The starting design is a nanobody modelled against bacterial bL21, a protein of the large ribosomal subunit. It lays CDR2 and nearby framework across the target's strands, while CDR3 reaches toward an adjoining loop. All complexes here are computer models, so every binding outcome is a prediction rather than a measurement.

Target: MYAIIMTGGKQYKVQEGDVVFLEKLAAEEGSSVTFDKVLAVSKEGNLSFGAPVLESASVSGKVLNHGKGEKIIVFKYKAKKNIRKKKGHRQPYTKVQIEKINA

Starting nanobody: EVQLQESGGGLVQAGGSLRLSCAASGSTFSDTAKGWYRQAPGKQREVVAVIFSADITAYVDSVKGRFTISRDNAKNTVYLQMNSLKPEDTAVYYCNVGGYGGKFQGEWGKGTLVTVSS

Numbering is sequential along each chain, with no antibody scheme applied. The binder's A33, Y37, V47, V50 and F52 gather around target F49. Binder S53 hydrogen-bonds to target Q11, and binder T57, Y59 and D61 use their backbones to bond with target K13, Y2 and G45, respectively. Each candidate is made from, and compared with, the best design so far, the incumbent.

The first candidate is G98→K/F104→Y in CDR3, where the glycine grazes target F49 and the phenylalanine rests on target A51. Predicted affinity rises, and both swaps are kept. K98 lies along target F49 and A51 and hydrogen-bonds to the backbone of F49 and G50, while Y104 has no lasting contact. A lysine reaching backbone carbonyls is a plausible explanation, but the two swaps are not tested separately.

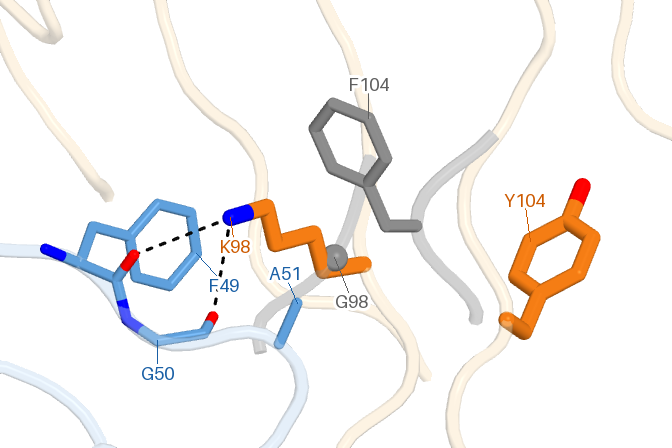
G98→K/F104→Y beside target F49, G50 and A51, with old side chains gray, new ones orange and target residues blue. Throughout, dashed lines are the polar contacts of just the one model drawn; a bond that most other predictions lack is treated as absent in the text.

K103→R changes a CDR3 lysine that only brushes target P52. Predicted affinity holds level, and the incumbent stays. The arginine finds no stable partner, so this looks like one peripheral positive charge traded for another.

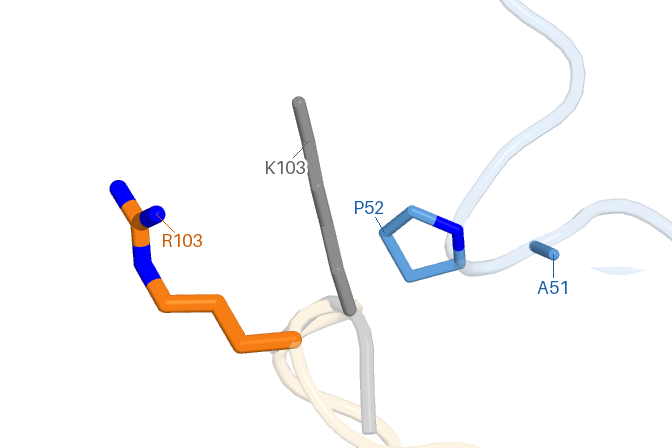
K103→R near target A51 and P52.

In CDR2, A54→Q lengthens a residue with no regular target contact. The modelled interaction is about as strong as before, and alanine remains. The glutamine does meet target K10 and bond to the backbone of target Q11, but a new contact need not bring a net gain.

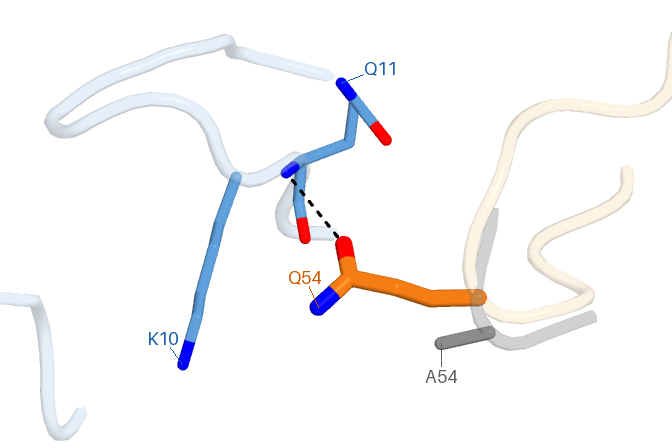
A54→Q with target K10 and Q11.

K98→R/G99→P alters the lysine bonded to the target's F49–G50 backbone, along with a glycine that skims target P52. The pair makes little predicted difference and is not adopted. R98 keeps the contacts with target F49 and A51 and the bond to G50, while P99 stays clear. Arginine seems able to do much of the lysine's job, at least beside this proline.

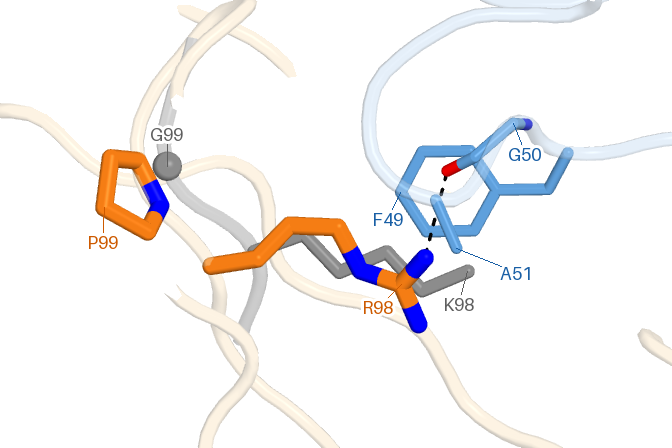
K98→R/G99→P with target F49, G50 and A51.

Next is I56→T, at a CDR2 isoleucine leaning on target Q11. Predicted affinity falls sharply. The threonine touches target I4 and hydrogen-bonds to Q11, but binder S53 loses both its bonds to Q11, and binder D61 its backbone bond to target G45. The smaller, polar side chain may compete for Q11 and unsettle the seating of CDR2.

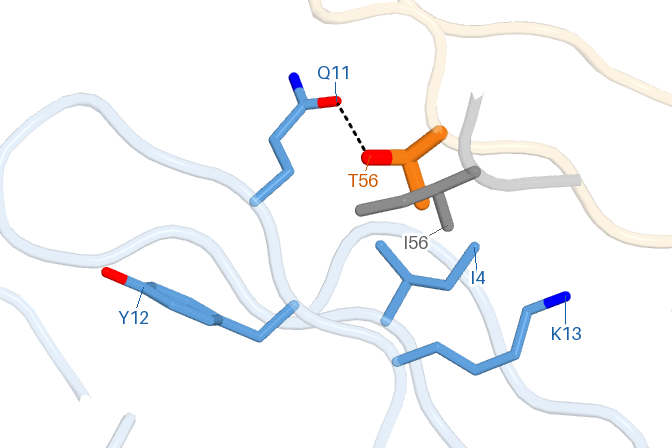
I56→T among target I4, Q11, Y12 and K13.

F52→Y adds a hydroxyl to the CDR2 ring nestled among target I4, L39, A40 and F49. This is a poorer predicted binder. The tyrosine keeps most of those neighbours and touches target Q11, but loses A40. A polar tip probably fits badly in this largely nonpolar patch.

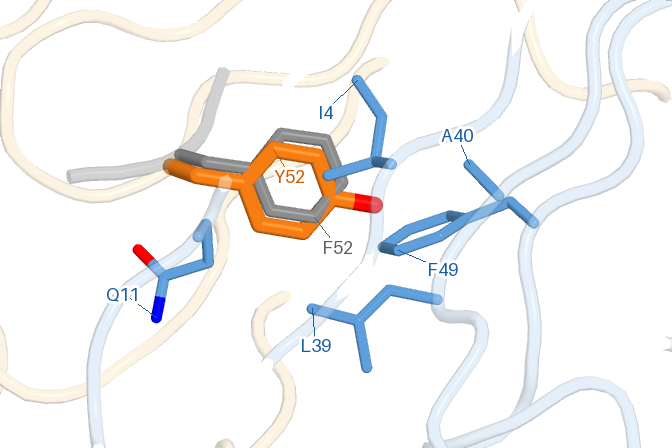
F52→Y with target I4, Q11, L39, A40 and F49.

Y100→F removes the hydroxyl from a CDR3 ring lying against target M6 and Q11. Predicted affinity is essentially unchanged, so tyrosine stays. Phenylalanine makes the same contacts, suggesting that the hydroxyl contributes little.

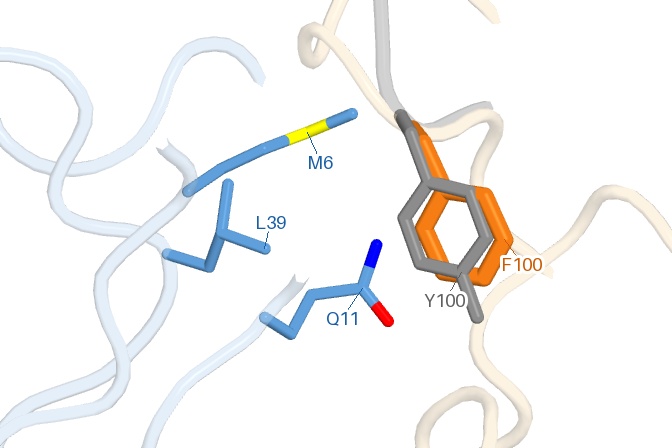
Y100→F beside target M6, Q11 and L39.

F52→D puts a short acid in place of the ring that contacts target I4, L39, A40 and F49. It is expected to hurt badly. The model cannot place this binder with confidence, so no new contacts can be described. Losing the ring and bringing a charge to a greasy surface are both likely costs.

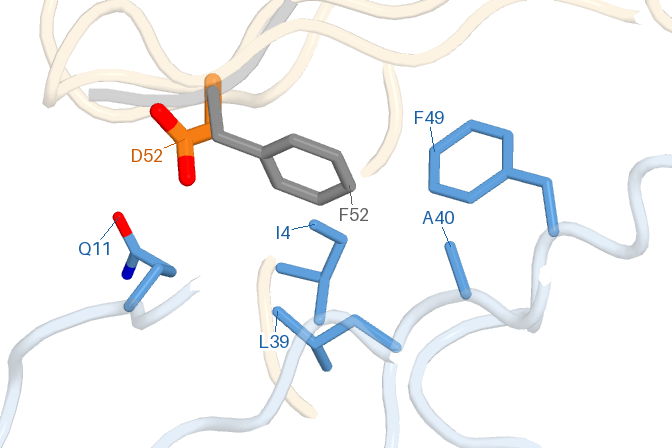
F52→D, laid onto the earlier design's pose, with target I4, Q11, L39, A40 and F49.

G99→Q/Y100→R replaces the glycine near target P52 and the tyrosine on target M6 and Q11. The modelled interaction gets weaker. Q99 makes no persistent contact, R100 only grazes target M6 and G9, and binder K98 comes off target A51. Loss of the ring could be responsible, though the glutamine may share the blame.

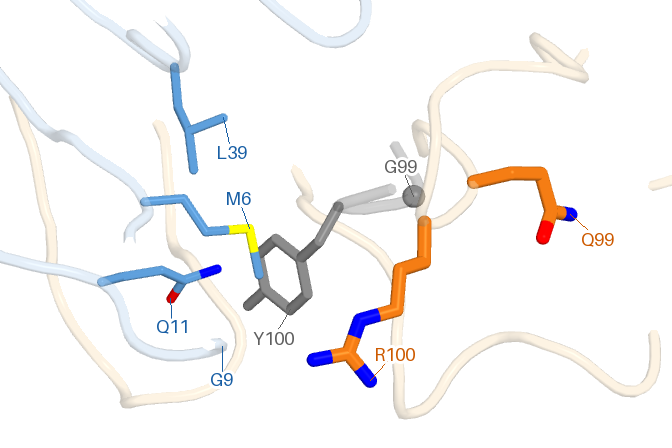
G99→Q/Y100→R with target M6, G9, Q11 and L39.

V50→Y enlarges a CDR2 valine that sits against target F49. Predicted affinity drops steeply. The tyrosine still touches F49, but binder Y37 no longer does, and the contacts of binder Y59 with target Y2 and binder K98 with target A51 disappear. The ring probably crowds a space that valine already fills.

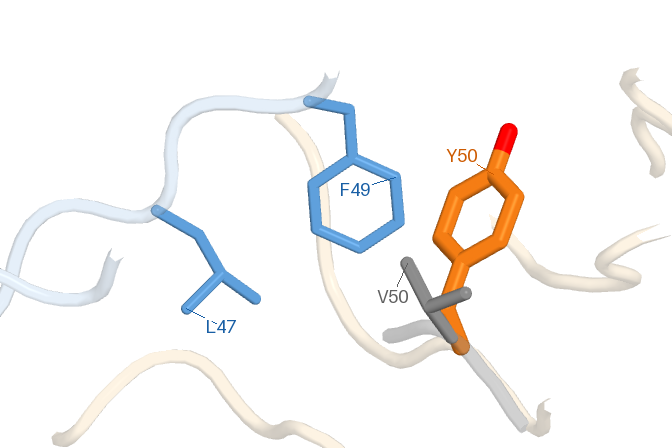
V50→Y beside target L47 and F49.

A33→N changes the CDR1 alanine that also borders target F49. This candidate is a better predicted binder and becomes the incumbent. The asparagine hydrogen-bonds to target Q11, and binder I56 shifts its contacts from Q11 to target Y12 and K13. Binder Y37 loses target F49 and binder Y100 loosens from target M6, but a short amide pairing with the glutamine apparently outweighs these losses.

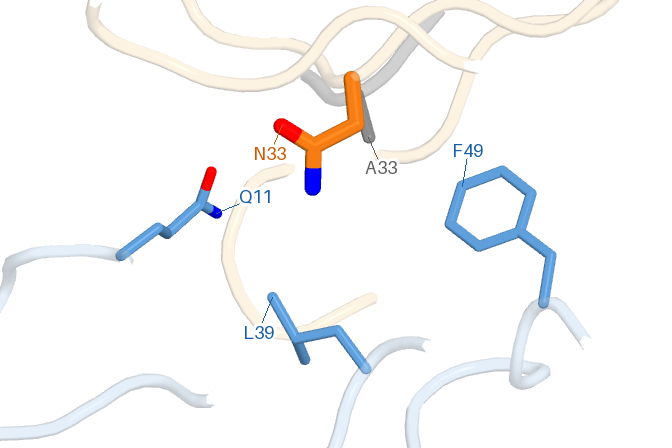
A33→N with target Q11, L39 and F49.

T57→R/Y100→R combines a CDR2 residue whose backbone bonds to target K13 with the tyrosine that now only skims target M6 and Q11. Predicted affinity falls. R57 preserves the backbone bond, and R100 hydrogen-bonds to target G9 and Q11, so the contacts do not explain the decline. Both candidates carrying R100 fare worse, which casts suspicion on it, but neither isolates it.

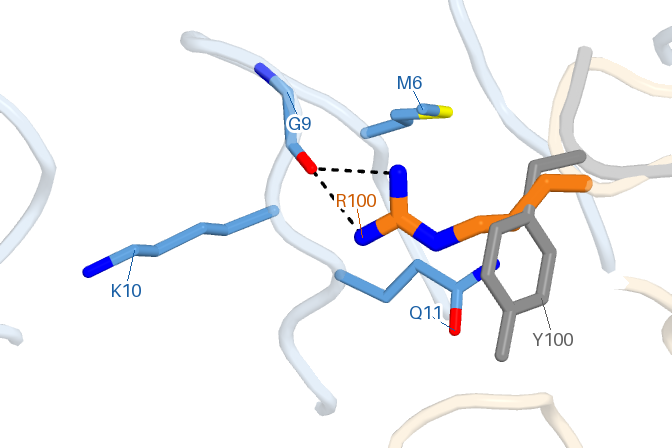
The Y100→R swap with target M6, G9, K10 and Q11.

A54→Q is tried on the N33 background, where the alanine still has no steady partner. The modelled interaction is no stronger or weaker, and the incumbent stands. This time the glutamine does not engage the target, consistent with a position that matters little.

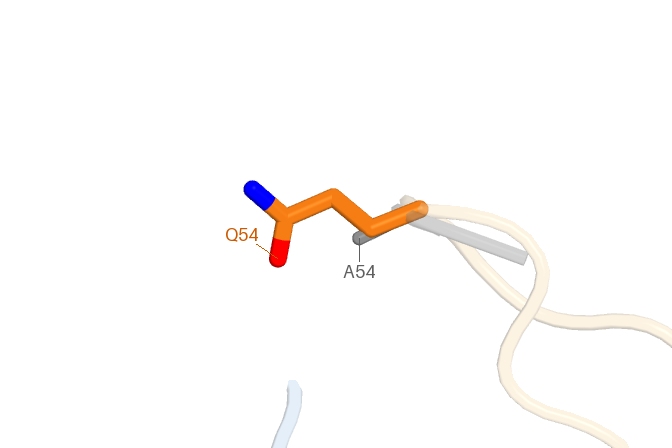
A54→Q, with no target residue close enough to be drawn.

F52→I exchanges the ring touching target I4, Q11, L39, A40 and F49 for a branched aliphatic chain. The result is a much poorer predicted binder. Isoleucine misses target L39 and A40, while binder N33 and S53 each lose a bond to target Q11. Hydrophobicity alone seems insufficient without the ring's reach and flat shape.

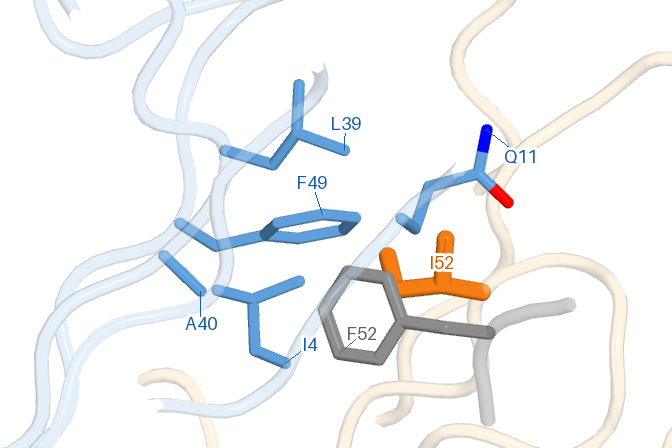
F52→I among target I4, Q11, L39, A40 and F49.

G106→N adds a side chain at a CDR3 position with no consistent target contact. The modelled interaction gets stronger, and the swap is carried forward. The asparagine merely brushes target A51, but binder Y37 regains target F49 and binder Y100 settles onto target M6 and Q11. The benefit may be indirect, with a less flexible residue steadying the loop.

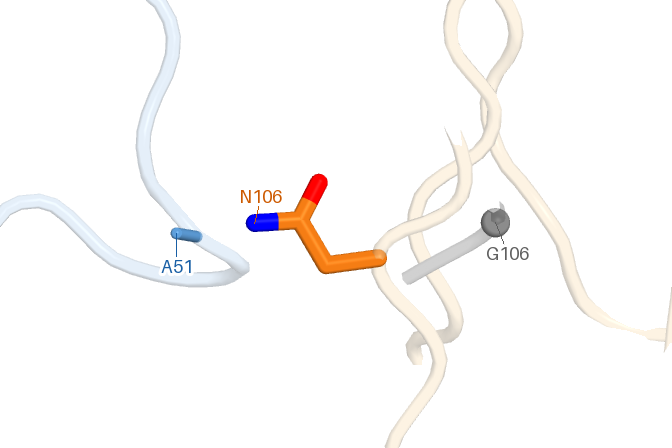
G106→N near target A51, with the old binder laid onto the new pose.

S53→N changes the CDR2 serine that bonds to target Q11 through both backbone and side chain. Predicted affinity hardly moves, and serine is retained. Asparagine keeps the backbone bond and rests against Q11, so the hydroxyl's bond appears replaceable.

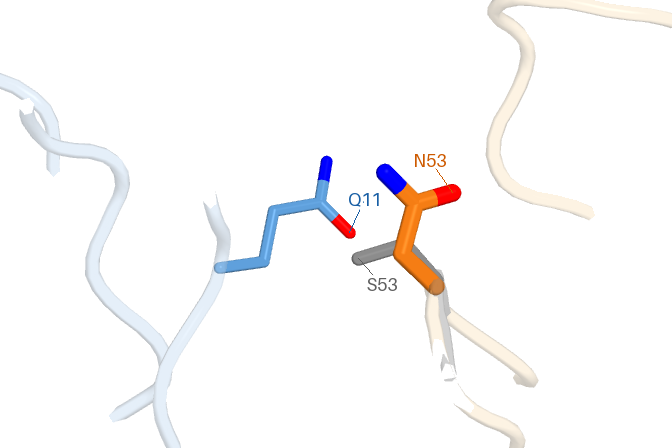
S53→N beside target Q11.

N96→S/N106→K replaces two CDR3 asparagines that lightly touch target F49 and A51, respectively. The combination is expected to hurt. Neither new residue holds a target contact, and binder K98 loses its bond to the backbone of target F49. Either swap, or both, may disturb how the loop presents that lysine.

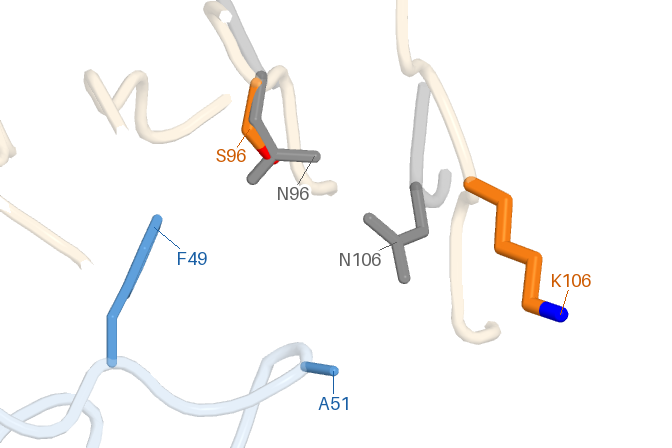
N96→S/N106→K near target F49 and A51.

N33→I substitutes a hydrophobe for the amide that bonds to target Q11 and now also contacts target F49. Predicted affinity falls a long way. Isoleucine keeps F49 but cannot make the hydrogen bond. Binder F52 also loses target A40, and binder K98 loses both bonds to the target backbone, suggesting that the branched side chain displaces its neighbours as well.

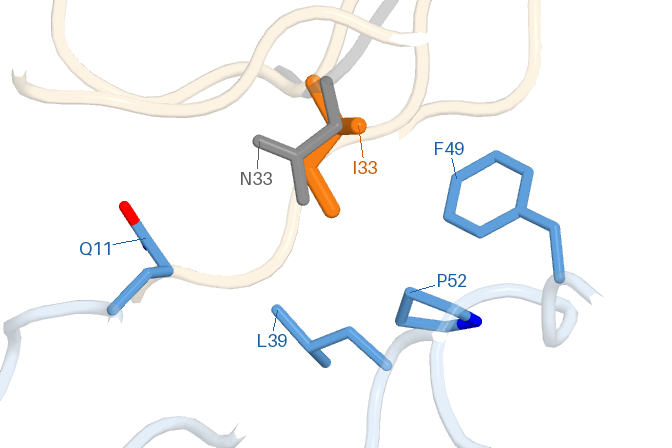
N33→I with target Q11, L39, F49 and P52.

F52→L puts leucine where the ring meets target I4, Q11, L39, A40 and F49. The modelled interaction becomes far weaker. Leucine keeps all these neighbours except A40, while binder K98 loses its bond to target F49 and binder Y100 its contact with target Q11. Tyrosine and isoleucine also miss A40, which suggests that phenylalanine fits this patch unusually well.

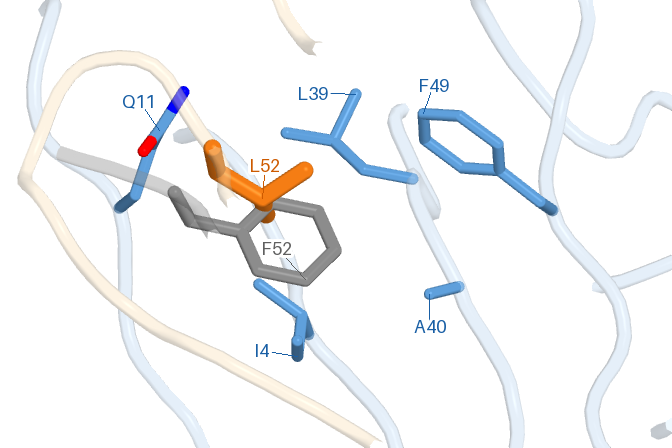
F52→L among target I4, Q11, L39, A40 and F49.

The best design overall carries A33→N/G98→K/F104→Y/G106→N. It is a far better predicted binder than the start, and its interface is modelled with confidence, with binder Y104 now resting on target P52.

Final nanobody: EVQLQESGGGLVQAGGSLRLSCAASGSTFSDTNKGWYRQAPGKQREVVAVIFSADITAYVDSVKGRFTISRDNAKNTVYLQMNSLKPEDTAVYYCNVKGYGGKYQNEWGKGTLVTVSS

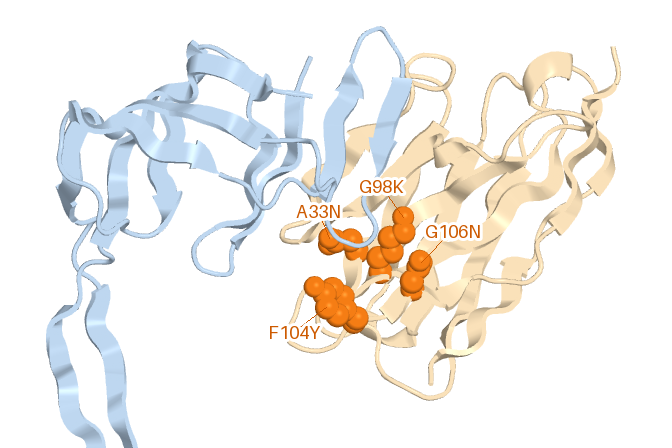
The whole final complex, with the target pale blue, the binder pale orange and the side chains that differ from the start as orange spheres.

Against this target, the predictions favor a closely fitted nonpolar centre bordered by hydrogen bonds. Binder position 52 wants phenylalanine over target I4, L39, A40 and F49, and the compact V50 joins binder Y37 and V47 around F49. Target Q11 is best met by asparagine at binder position 33 and a small polar residue at 53, with isoleucine kept at 56. The backbone bonds from binder 57, 59 and 61 persist in the best design.

In CDR3, the models favor a long basic side chain at 98 reaching the target's F49–G50 backbone, an aromatic ring at 100, and asparagine over glycine at 106, while binder positions 54 and 103 are indifferent to the swaps tried. They argue against charge, a hydroxyl or an aliphatic substitute at binder 52, a bulky ring at 50, threonine at 56, a branched hydrophobe at 33 and, less certainly, arginine at 100.